Client: The target is a putative pterin-4-alpha-carbinolamine dehydratase from Pseudomonadota.

Target sequence: MDLILKTCEPCKGDISPLTRAEAQNYINKTPMWTLSEGSNRIRREFKFVDYISALKFVNHVGNLSEAEGHHPEITFGWGYVNIEIFTHKINGLHENDFILASKINKVYS

Starting nanobody: DVQLQASGGGSVQAGGSLRLSCVASQNIDIFSVVGWYRQVPGSQRERVALIFFNVNTYAGSVEGRFTISRDNAKNSIYLQMNNLKPEDSAVYYCRAIFFGSYWGQGTQVTVSS

In silico complex, binder last:
Amino acid sequence: MDLILKTCEPCKGDISPLTRAEAQNYINKTPMWTLSEGSNRIRREFKFVDYISALKFVNHVGNLSEAEGHHPEITFGWGYVNIEIFTHKINGLHENDFILASKINKVYS
Amino acid sequence: DVQLQASGGGSVQAGGSLRLSCVASQNIDIFSVVGWYRQVPGSQRERVALIFFNVNTYAGSVEGRFTISRDNAKNSIYLQMNNLKPEDSAVYYCRAIFFGSYWGQGTQVTVSS
């Protein structure tokens, strides 16, 4: 099933994070996102021509994240937005992280 | 300040159809995310359908039976519900997101077997 068609579901804190192999399979479905060295975070940098275009993107991602009930860490400045996603309850990766990443890619395109 | 007015609920026999409408008090073009949720007494609101940047997503229980759409010219969000089942009975709420959530007042859908 295409990740962009899914919705983020509440994560129960008693489940294990995705393994490296599972996370690698998911990352192949979210172009331009990279796994952290410990395979417990995903990250992408987005490029823009100026500060206002980056800010507009940040705001769209914020509204999307509220709709999904799943929230990334966002850092941005002139010409860039860096986004990191993970699931706090399990201190690692969950399918929700990749669902949100796929939708953030759509905001950019 | 945006107000959403939901309507179109009612009683229908299983297998029937209903079309829910949600009219906004001002231009809905600014809302990047709009959707429909439903709630059965004693439960949390559950997501039924969302529109996000021309992508429509659905809860698995309604996929293939429900269709969400928006008409910006009419400031409206719709939910076409076909092949209704008794488990679809709930109060349905529209939602629009722009630096916070705006909710409709709800419209009751009752499906009898």
């Amino acid at each position: 099933m295409d990740l962009i068609l899914k919705t983020c579901e509440p994560c129960k804190g008693d489940i294990s994070p995705l393994t490296r192999a599972e996370a690698q399979n998911y990352i192949n479905k979210t172009p331009m996102w990279t796994l952290s060295e410990g395979s417990n975070r995903i990250r992408r940098e987005f490029k823009f021509v100026d500060y206002i275009s980056a800010l507009k993107f940040v705001n769209h991602v914020g509204n999307l994240s509220e709709a999904e009930g799943h929230h990334p860490e966002i850092t941005f400045g002139w010409g860039y937005v860096n986004i990191e996603i993970f699931t706090h309850k399990i201190n690692g990766l969950h399918e929700n992280d990749f669902i949100l990443a796929s939708k953030i890619n759509k905001v950019y395109s | 300040d945006v107000q959403l007015q939901a309507s179109g609920g009612g009683s229908v026999q299983a297998g029937g159809s209903l079309r829910l409408s949600c009219v906004a008090s001002q231009n809905i073009d600014i809302f990047s995310v709009v959707g429909w949720y439903r709630q059965v007494p004693g439960s949390q609101r559950e997501r039924v359908a969302l529109i996000f940047f021309n992508v429509n997503t659905y809860a698995g229980s309604v996929e293939g039976r429900f269709t969400i759409s928006r008409d910006n010219a009419k400031n409206s969000i719709y939910l076409q519900m076909n092949n209704l089942k008794p488990e679809d009975s709930a109060v349905y709420y529209c939602r629009a997101i722009f630096f916070g959530s705006y909710w409709g007042q709800g419209t009751q859908v009752t499906v009898s077997s």

Consultant: Every structure and outcome here is computed, with nothing measured in a lab.

Client: Numbering sequentially along each chain, what do you predict for V55Y+T57M in the nanobody's CDR2?

Consultant: The starting design, our baseline, has no reliable pose, so neither old residue has known contacts. Engagement is probably weaker. The larger side chains leave the pose uncertain, so no contact explains why.

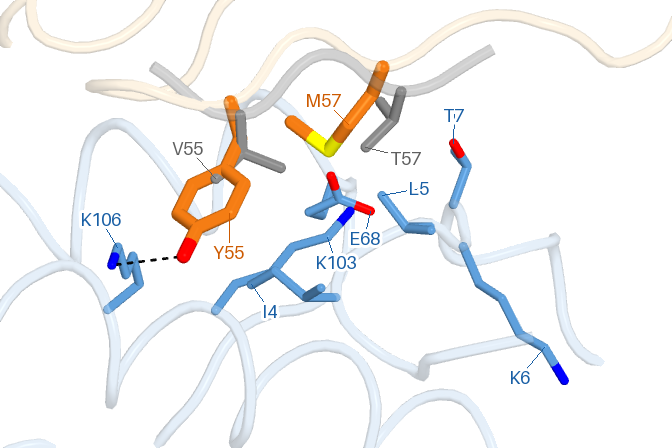
V55Y+T57M near target I4, L5 and K103, with old side chains gray, new ones orange and target residues blue. Here and below, any dashes link polar atoms that lie close in one sampled model; the text counts only contacts that most of the models share.

Client: Would R95K, in CDR3, be preferred over the baseline?

Consultant: No, the baseline is predicted to bind better. Lysine keeps the charge with fewer hydrogen-bond donors, but without a dependable pose the cause is unclear.

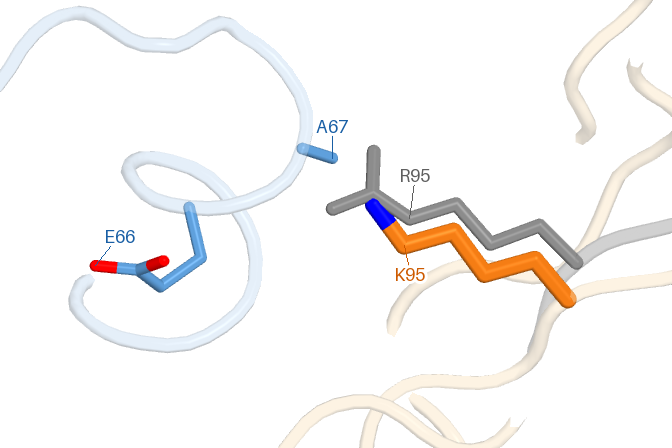
R95K beside target E66 and A67.

Client: Does L50N+I97T, in CDR2 and CDR3, bind more tightly?

Consultant: No, less tightly in the prediction. Two hydrophobic side chains turn polar, and the nanobody's placement stays unresolved.

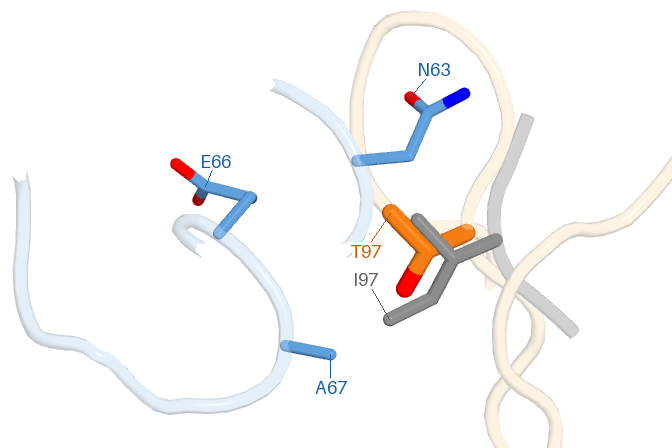
I97T with target N63, E66 and A67.

Client: What should F98N+F99N, in CDR3, do to engagement?

Consultant: Probably strengthen it, and this becomes the baseline. A pose emerges: nanobody N98 grazes target N63, while N99 rests against target N59 and hydrogen-bonds to N63 through its backbone. Small amides may suit this polar helix face better than rings, though neither swap is tested alone.

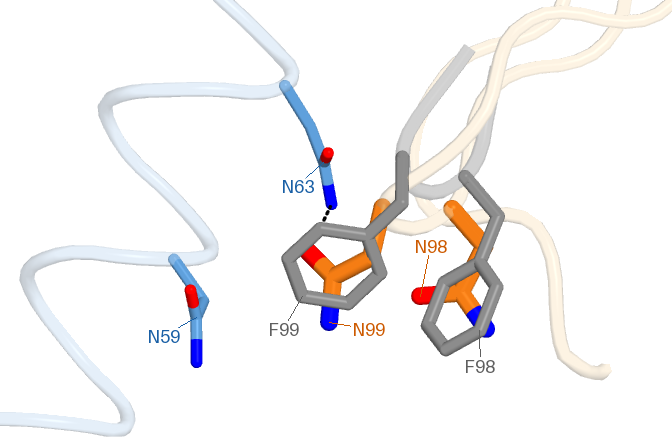
F98N+F99N by target N59 and N63.

Client: In CDR2, F52 packs against target I4, L64, K103 and K106, and F53 against H60 and V107. Is F52L+F53L preferable?

Consultant: No, the baseline is expected to bind far better. The pose becomes uncertain. Leucine is hydrophobic too, so this patch probably needs the breadth of at least one ring.

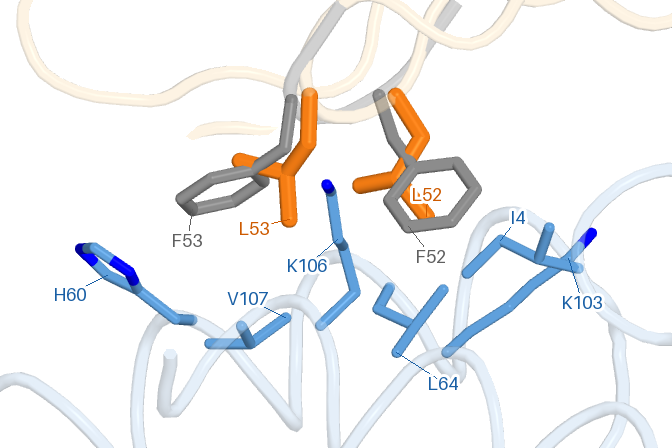
F52L+F53L among target I4, H60, L64 and V107.

Client: T57 touches target L5, and N99 meets target N59 and N63. Does T57L+N99F bind more tightly?

Consultant: No, predicted binding is looser. Both new residues keep those contacts, but framework Y37 loses its hydrogen bond to target A67, and framework R47 lets go of target T7 and C8. The extra bulk may shift the nanobody.

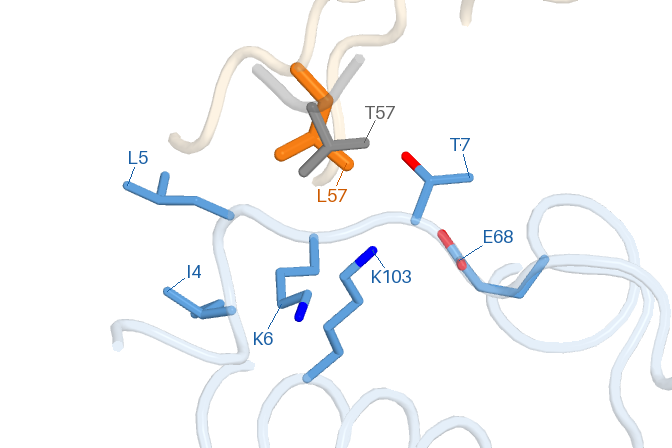
T57L near target L5, T7 and K103.

Client: S32, in CDR1, only brushes target H60 and N63, while F52 lies against I4, L64, K103 and K106. What follows from S32D+F52W?

Consultant: Probably much stronger engagement, making this the baseline. D32 packs against and hydrogen-bonds to both H60 and N63, and W52 keeps the old ring's partners. Nanobody V33 and V55 lose contact with target N63 and I4, respectively. The carboxylate likely supplies well-placed acceptors and the indole more surface, but their shares are unknown.

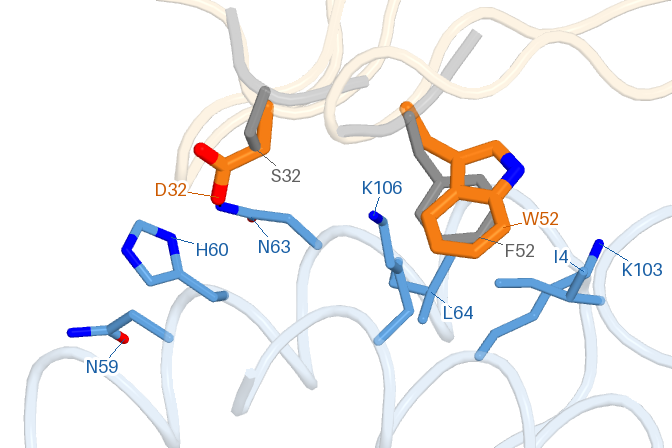
S32D+F52W with target I4, H60, N63 and L64.

Client: W52 covers that same patch, and T57 touches target L5. Would you favor W52R+T57L?

Consultant: No, the prediction strongly favors the baseline, and the variant has no trustworthy pose. Arginine would put positive charge beside two target lysines and hydrophobic side chains, a plausible clash, though T57L may contribute.

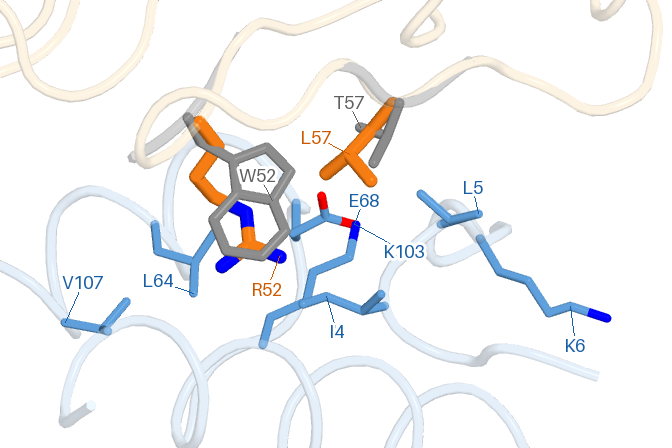
W52R+T57L laid onto the earlier design's pose, near target I4, L64 and K103.

Client: D32 bonds to target H60 and N63, and I97 sits against target N63, E66 and A67. Is binding tighter with D32Y+I97N?

Consultant: No, it is modelled as far looser, with no settled pose. Tyrosine may be too large for the aspartate's site, and asparagine likely packs less well than isoleucine. Either could be responsible.

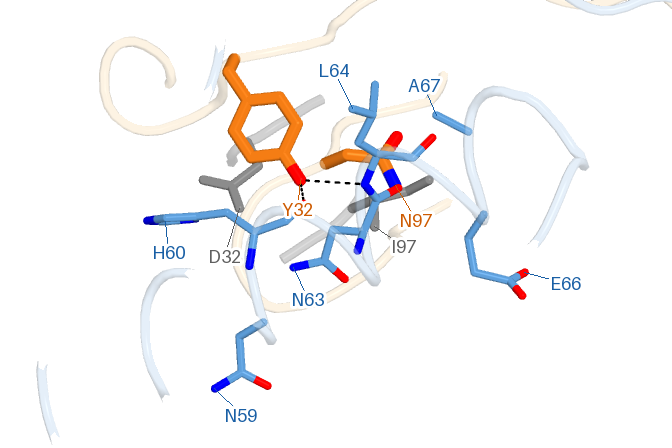
D32Y+I97N along target H60, N63, E66 and A67.

Client: On this baseline, T57 touches target L5, while N99 contacts N59 and bonds to N63 through both backbone and side chain. What does T57L+N99F do here?

Consultant: It probably weakens engagement greatly. L57 reaches target T7 as well as L5, but F99 cannot make the side-chain bond. Nanobody R47 and Y58 lose contacts with target T7, and L50 with target A67. Crowding near T7 and the missing amide may both matter.

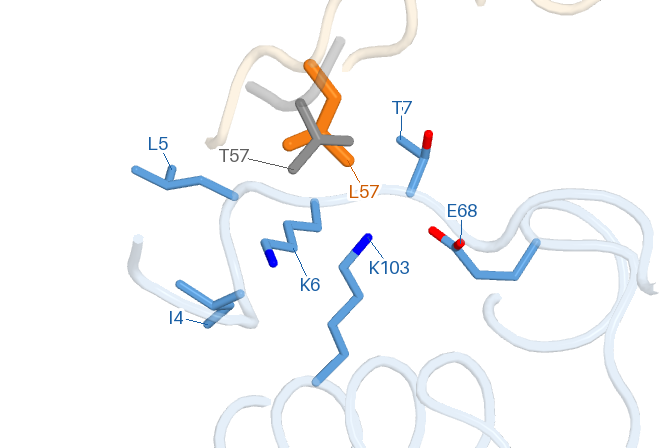
T57L beside target L5, K6 and T7.

Client: With T57 resting on target L5, would T57S alone be preferred?

Consultant: Yes, it is predicted to bind far better and becomes the baseline. S57 keeps L5 and adds hydrogen bonds to the target's I4 backbone and K103. Nanobody L50, W52 and V55 gain packing on target T7, V107 and I4, respectively, although Y58 loses one bond to T7. Dropping the methyl probably lets the hydroxyl settle into a tight site, consistent with the larger residues tried here.

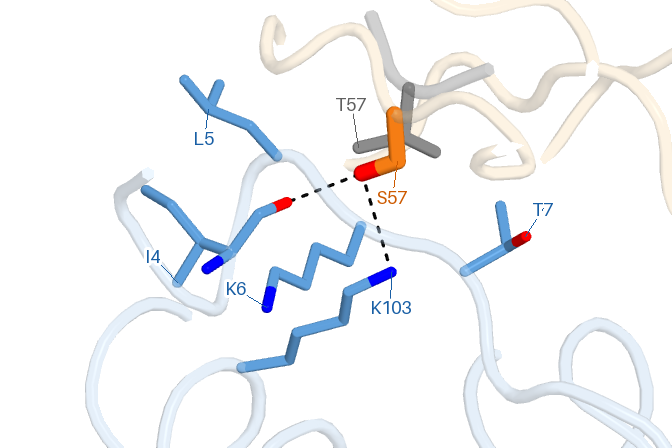
T57S with target I4, L5 and K103.

Client: V33, in CDR1, touches target A67, and F53 lies against H60 and V107. Does V33W+F53Q bind more tightly?

Consultant: No, much less tightly by prediction. W33 spreads over target N63, L64 and A67, but Q53 merely skims K106. Nanobody D32, W52 and N99 lose packing on target H60, L64 and N59, respectively. The tryptophan may wedge the surfaces apart while glutamine gives up the ring's hydrophobic contact.

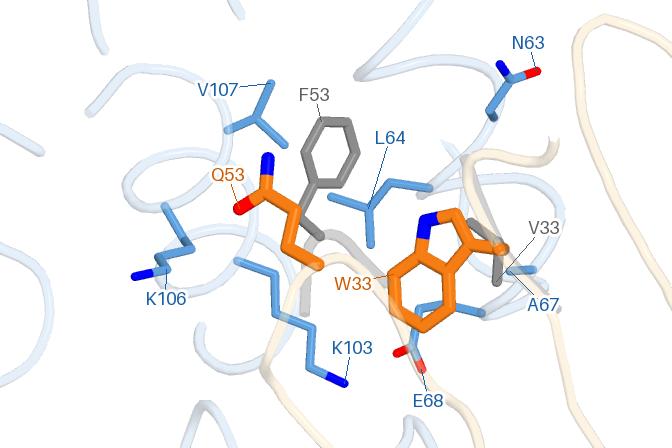
V33W+F53Q near target N63, L64, A67 and K106.

Client: S57 bonds to target I4 and K103, and Y58 pairs backbone to backbone with target L5 and T7. What do you expect from S57W+Y58Q?

Consultant: Probably weaker engagement. W57 bonds to the L5 backbone and touches T7, but the serine's bonds vanish and Q58 makes no lasting contact. Nanobody R47 replaces Y37 in bonding to target A67. A bulky residue at 57 likely disturbs the backbone pairing, though Y58Q could too.

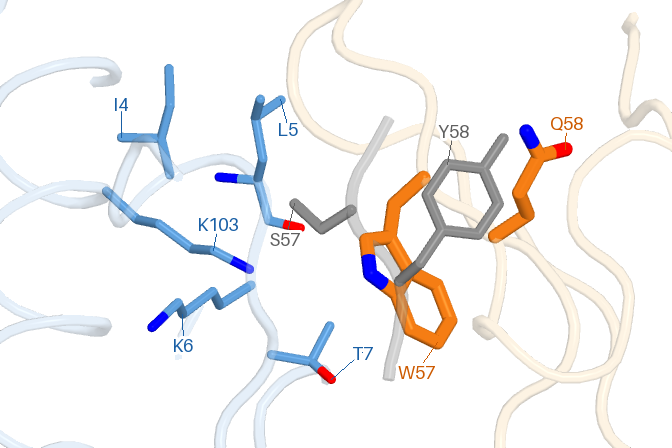
S57W+Y58Q beside target I4, L5, T7 and K103.

Client: D32 still holds target H60 and N63. Is D32G preferable?

Consultant: No, the baseline should bind better, as modelled. Glycine makes no stable contact, V33 moves from target A67 to N63, and nanobody V55 and G60 lose target I4 and E9. This single swap suggests the aspartate itself helps anchor the interface.

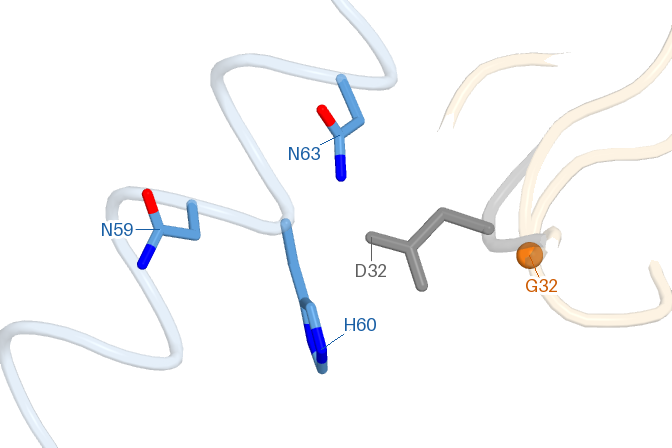
D32G by target N59, H60 and N63.

Client: Y58 pairs with target L5 and T7, and nanobody A59 bonds to T7 through its backbone. Does Y58H+A59Y tighten binding?

Consultant: No, computed binding is far looser. H58 hardly reaches T7. Y59 packs against T7 and bonds to target E68, which also gains a salt bridge with R47. However, the backbone bonds at 58 and 59 disappear, and the new contacts apparently cannot replace them.

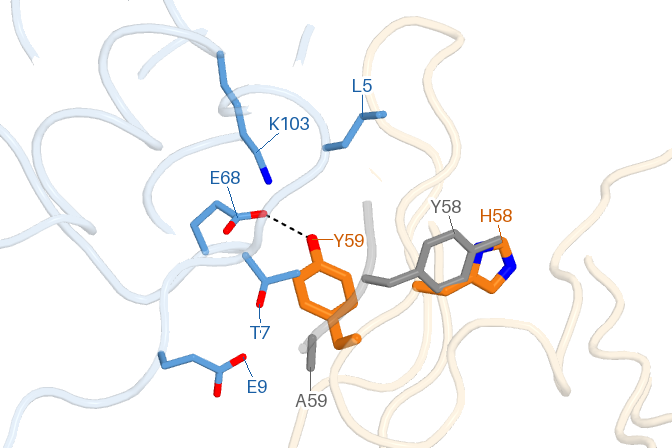
Y58H+A59Y with target L5, T7 and E68.

Client: V33 contacts target A67, and A59 has that backbone bond to T7. What is the likely effect of V33T+A59Q?

Consultant: Probably weaker engagement. T33 keeps A67, but Q59 only grazes target T7 and E9, and D32 loses packing on target H60. As with tyrosine, a larger residue at 59 may break the backbone bond, though V33T is not tested separately.

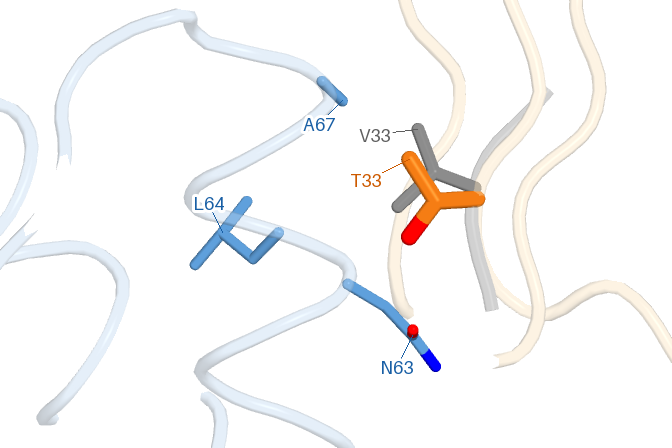
V33T near target N63, L64 and A67.

Client: Which design is best overall?

Consultant: The one carrying S32D+F52W+T57S+F98N+F99N, which has a confidently modelled interface and is predicted to bind far better than the start.

Its sequence: DVQLQASGGGSVQAGGSLRLSCVASQNIDIFDVVGWYRQVPGSQRERVALIWFNVNSYAGSVEGRFTISRDNAKNSIYLQMNNLKPEDSAVYYCRAINNGSYWGQGTQVTVSS

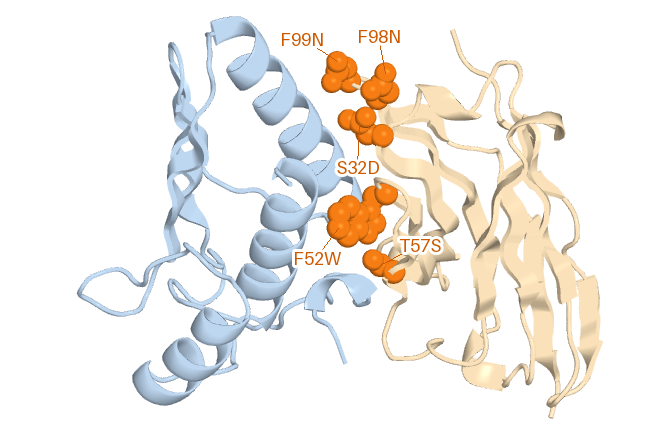
The final complex, with the target pale blue, the nanobody pale orange and side chains that differ from the start as orange spheres.

Client: So what does this target want from a binder?

Consultant: The predictions favor aromatic rings at nanobody 52 and 53, covering target I4, H60, L64, V107 and the neighboring lysines. They favor compact polar residues against the target's N59, H60 and N63 helix face, namely aspartate at 32 and asparagine at 99. Serine at 57 reaches target I4 and K103, while Y58, A59 and G60 bond through their backbones along target L5 to E9.

Around target E66 to E68, nanobody V33, L50 and I97 supply hydrophobic packing, Y37 and R47 add hydrogen bonds, and R95 forms a salt bridge with E66.

The predictions disfavor bulk at 33, 57 and 59, positive charge at 52, losing the rings, and losing the aspartate. Most of those warnings rest on paired swaps, so the clearest evidence is for D32 and S57.